The target is a bacterial arsenate reductase, an enzyme that reduces arsenate to arsenite.

Target sequence: MSVTIYHNTACGTSRNTLALIRNTGVEPVIIDYVTHPPTRAALRDMIAQAGLTARAAMRDKGALYTELALDNPALTDEALLDAMLAHPILINRPFVVTEKGVRLCRPSELVLDILPLPQRAAFSKEDGEAVVDADGRRLTAERTPPK

The binder begins as this 78-residue miniprotein: GEFSSSERERRQEYIIRFLGRIRIILEIAERIRRRLIALLRDSGVSRSVKRRLRRVKAELDDLHEDVMELYLILEEQQ

The site is made largely of loops. It includes the target's Asn8 to Cys11, the basic Arg15, Arg59, Lys61 and Arg93, the acidic Glu126 and Asp127, and a patch formed by Val34, Leu64, His87 and Ile89. The binder meets it with two helices. All structures and binding outcomes described here are computational predictions, not measurements. Each mutant is compared with the parent sequence, the best design up to that point.

The first mutant, with aspartate in place of Arg33 and lysine in place of Glu76, is a far poorer predicted binder. Asp33 pairs with the target's Arg15 but lies near the like-charged Glu126. Lys76 trades a hydrogen bond to the target's His87 for one to the Ala86 backbone. Either charge reversal could be responsible.

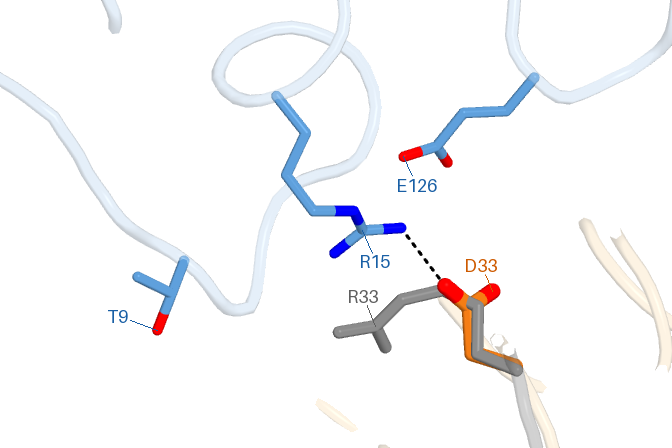
Aspartate in place of Arg33 beside the target's Thr9, Arg15 and Glu126, with the old side chain gray, the new one orange and target residues blue. Only one of the repeated predictions is pictured each time, with dashes for its possible hydrogen bonds; only those that persist from model to model count as bonds in the text.

Asparagine in place of Leu72, with valine in place of Ile73, is expected to hurt. Leu72 rests against the target's Val34 and Ile89, whereas Asn72 only grazes Val34, and Val73 loses a faint contact with the target's Leu64. Reduced hydrophobic contact is a plausible cause.

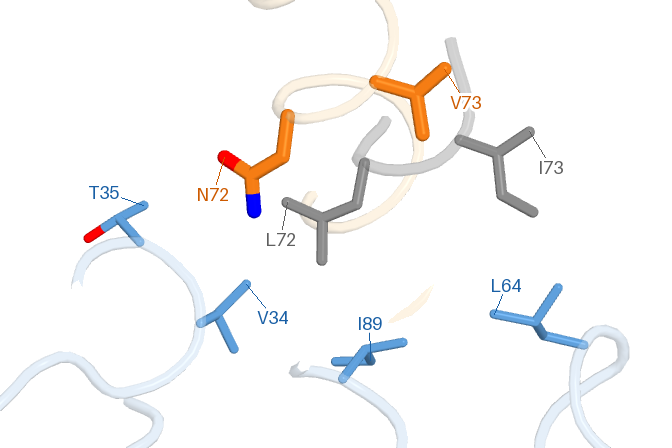
Asparagine and valine in place of Leu72 and Ile73, with the target's Val34, Thr35, Leu64 and Ile89.

Asparagine in place of Leu40 is predicted to be deleterious. The leucine brushes the target's Glu126 and Asp127. The amide bonds to the Glu126 backbone, but the binder's Arg54 loses its hydrogen bond to the Asp127 backbone, which may offset that gain.

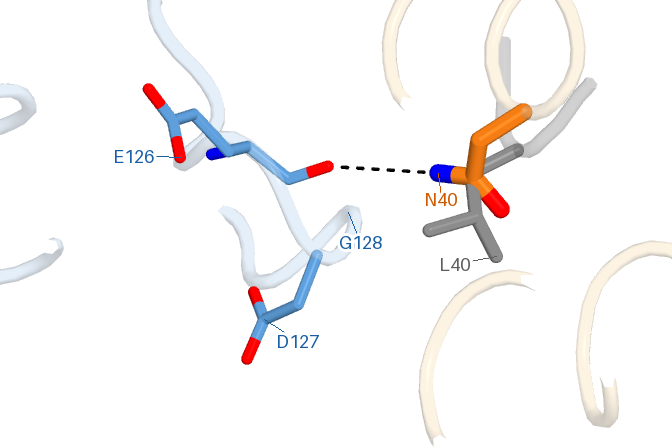
Asparagine in place of Leu40, near the target's Glu126, Asp127 and Gly128.

Leucine in place of Ile37 gives a poorer predicted binder. Both isomers lie against the target's Glu126, so the local contacts do not explain the result. Farther off, the binder's Glu65 loses its salt bridge to the target's Lys61, as in the preceding mutants.

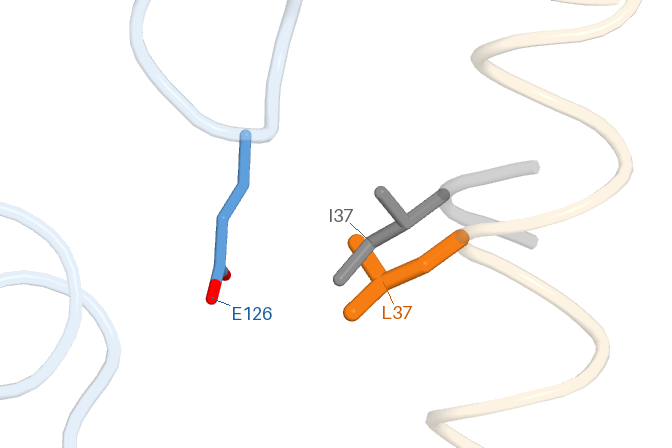
Leucine in place of Ile37, beside the target's Glu126.

Proline in place of Glu69 is predicted to be damaging. The glutamate pairs with the target's Arg59 and hydrogen-bonds to the backbone of its Ala63 and Leu64. Proline instead touches the target's Ile89 and may distort the helix. The binder's Asp66 picks up Arg59, but its Leu72 and Glu76 lose contacts.

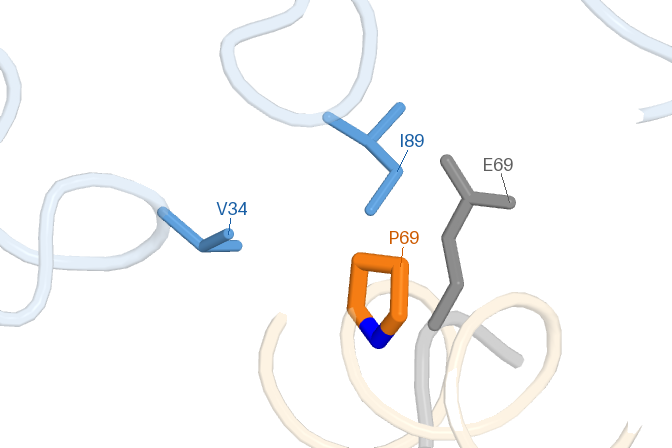
Proline in place of Glu69 near the target's Val34 and Ile89, with the old binder laid onto the new pose.

Lysine in place of Glu9 is predicted to be neutral. Neither side chain keeps steady contact with the target, which probably explains the indifference to charge. The parent sequence is retained.

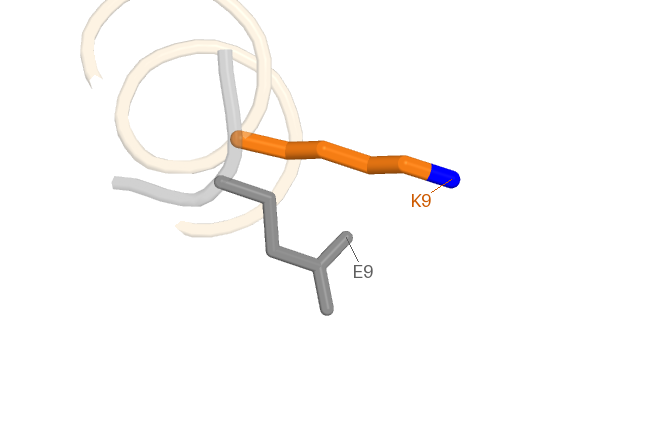
Lysine in place of Glu9, with no target residue close enough to draw.

Glutamate in place of Ile37, combined with valine in place of Glu76, is expected to hurt severely. The mutant cannot be placed reliably on the target, so its contacts are unknown. An acid near the target's Glu126 could be repelled, and valine cannot hydrogen-bond through its side chain to the target's His87.

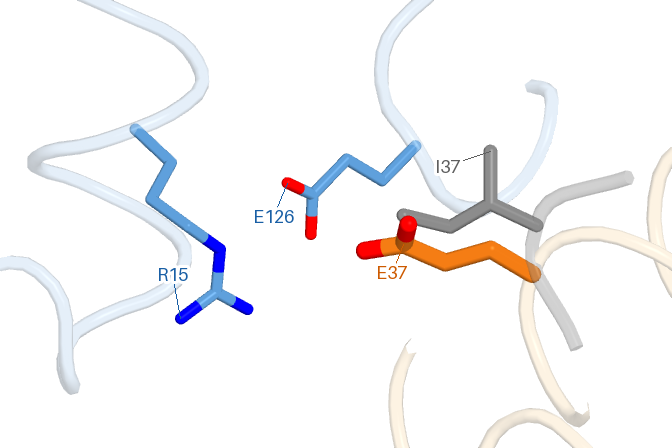
Glutamate in place of Ile37, with the target's Arg15 and Glu126.

With glutamate in place of Arg54, the mutant is a poorer predicted binder. Arginine donates a hydrogen bond to the backbone of the target's Asp127. Glutamate still touches that residue but loses the bond and brings like charges together, a likely penalty.

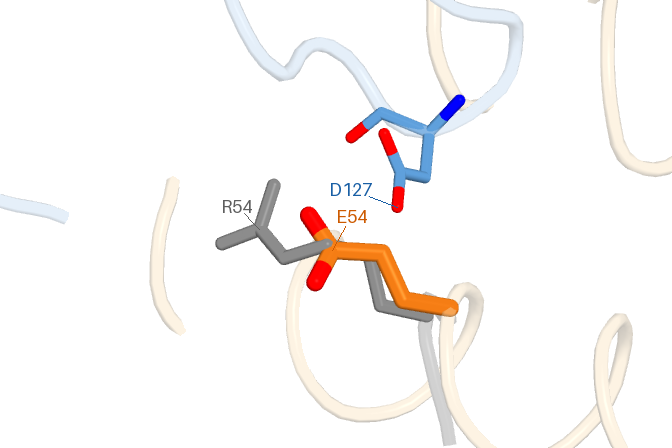
Glutamate in place of Arg54, beside the target's Asp127.

Asparagine in place of Asp61 is predicted to be highly damaging, and no dependable binding geometry emerges. The aspartate forms a salt bridge with the target's Arg15. Since asparagine is similar in size but uncharged, that pairing appears to matter more than any repulsion from the target's nearby Glu126.

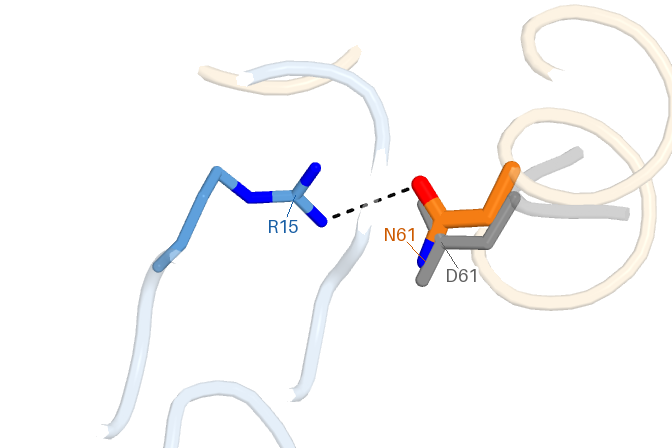
Asparagine in place of Asp61, with the target's Arg15.

Asparagine in place of Arg33 is predicted to be beneficial. Arginine sits against the target's like-charged Arg15, whereas asparagine hydrogen-bonds to its Glu126, and the binder's Leu40 settles against the target's Asp127. A neutral amide seems to suit a position between opposite charges. This mutant becomes the parent sequence.

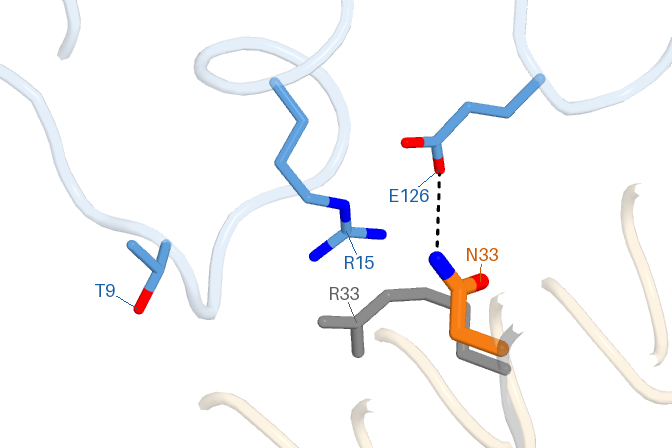
Asparagine in place of Arg33, among the target's Thr9, Arg15 and Glu126.

Glycine in place of Met68 yields a much poorer predicted binder. Methionine covers the target's Ala10, which glycine cannot reach, and the binder's Glu65 and Glu69 also lose hydrogen bonds. An unfilled space and a more flexible helix may both contribute.

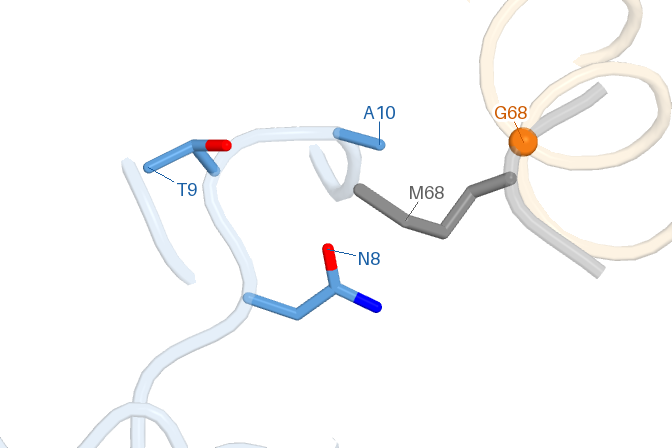
Glycine in place of Met68, facing the target's Asn8, Thr9 and Ala10.

Leucine in place of Glu65, together with tyrosine in place of Glu76, is expected to hurt. Leu65 still touches the target's Ala10 and Arg59 but forfeits salt bridges to its Arg59, Lys61 and Arg93 and a hydrogen bond to its Asn8. Tyr76 leans on the target's His87 without hydrogen bonding. Nonpolar contact seems a poor exchange, although the substitutions cannot be judged separately.

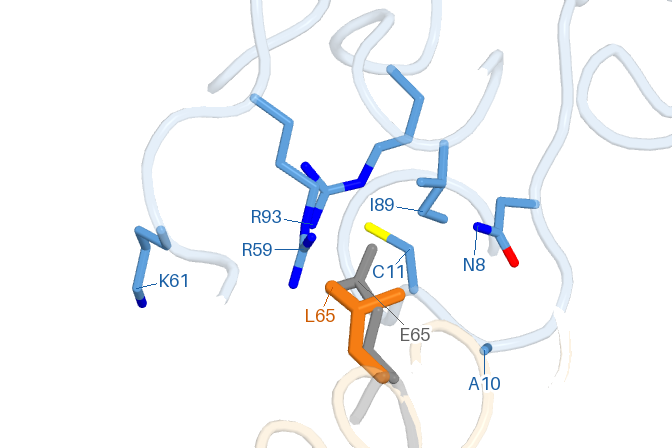
Leucine in place of Glu65, with the target's Asn8, Ala10, Cys11, Arg59, Lys61, Ile89 and Arg93.

Valine in place of Ile37 and glutamine in place of Met68 are together predicted to be advantageous. Val37 preserves contact with the target's Glu126, while Gln68 stays against its Ala10 and adds a hydrogen bond to its Asn8. That bond may explain the gain, but neither substitution is tested alone. Both join Asn33 in the parent sequence.

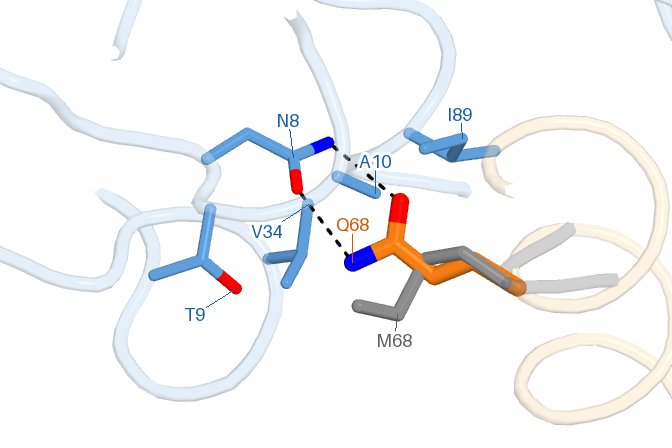
Glutamine in place of Met68, near the target's Asn8, Thr9, Ala10, Val34 and Ile89.

Histidine in place of Asp61, with alanine in place of His64, is predicted to be deleterious. His61 reaches the target's Cys11 and Gly12 backbone but gives up the Arg15 salt bridge, and the binder's Ala64 and Gln68 are out of contact with the target's Ala10. Either loss could outweigh the new contacts.

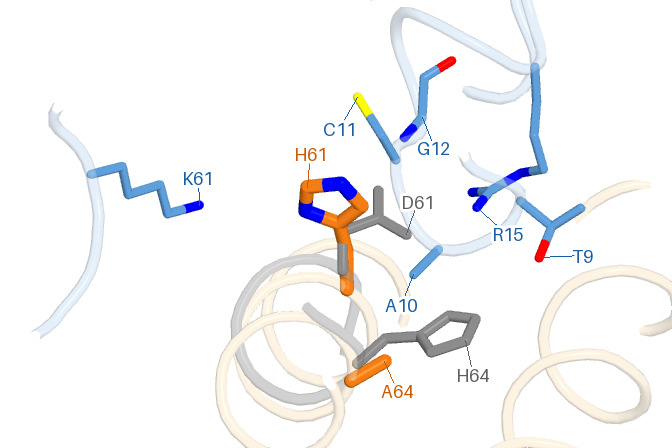
Histidine and alanine in place of Asp61 and His64, with the target's Thr9 to Gly12, Arg15 and Lys61.

Isoleucine in place of Leu40 and valine in place of Leu72 are predicted to be tolerated, with no clear change. Ile40 keeps contact with the target's Asp127, and Val72 holds its Ile89 while releasing Val34. New contacts, such as the binder's Arg41 bonding to the target's Ser124 backbone, may compensate. Neither substitution is carried forward.

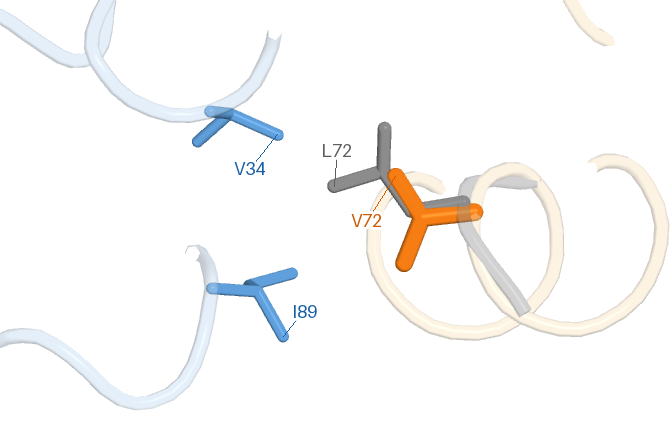
Valine in place of Leu72, beside the target's Val34 and Ile89.

Threonine in place of Asn33, with arginine in place of Glu76, makes a far poorer predicted binder. Thr33 loses the hydrogen bond to the target's Glu126, and Arg76 bonds to the target's Ala86 backbone instead of His87. The binder's Val37, Arg54 and Gln68 also lose contacts, suggesting a wider shift that either substitution could cause.

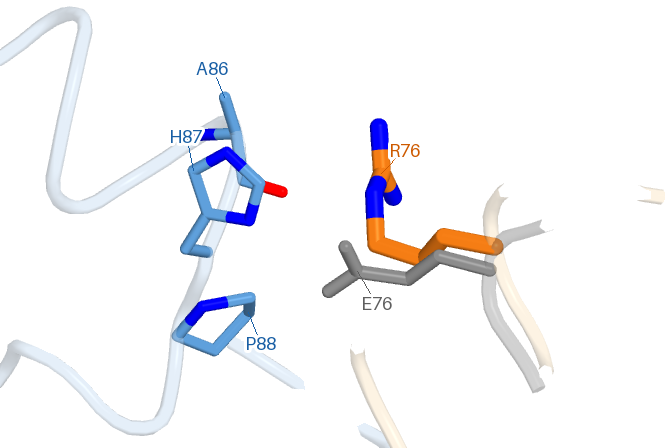
Arginine in place of Glu76, near the target's Ala86, His87 and Pro88.

The best design overall carries Asn33, Val37 and Gln68. It is a better predicted binder than the starting design, and its interface is modelled with confidence.

Final sequence: GEFSSSERERRQEYIIRFLGRIRIILEIAERINRRLVALLRDSGVSRSVKRRLRRVKAELDDLHEDVQELYLILEEQQ

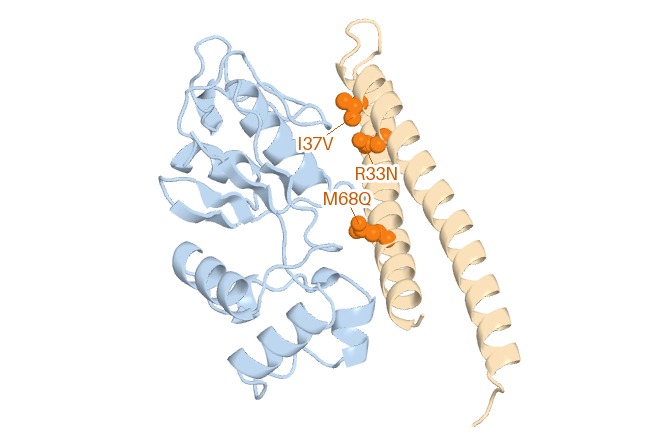
The final complex, with the target pale blue, the binder pale orange and side chains that differ from the start as orange spheres.

The predictions favor a binder whose second helix presents acids to the target's basic residues: Asp61 to Arg15, Glu69 to Arg59 and probably Glu65 to Arg59, Lys61 and Arg93. Glu76 is best kept against the target's His87, although it is never changed alone. At the target's acidic Glu126 and Asp127 loop, they favor the binder's Arg54, a neutral amide at position 33, a branched valine or isoleucine at 37 and an aliphatic residue at 40. Position 68 appears to need a side chain long enough to cover the target's Ala10, with glutamine also reaching Asn8, and position 72 a hydrophobic one for the target's Ile89. The predictions argue against removing the charge at position 61, placing acids beside the acidic loop, and putting glycine at 68 or proline at 69.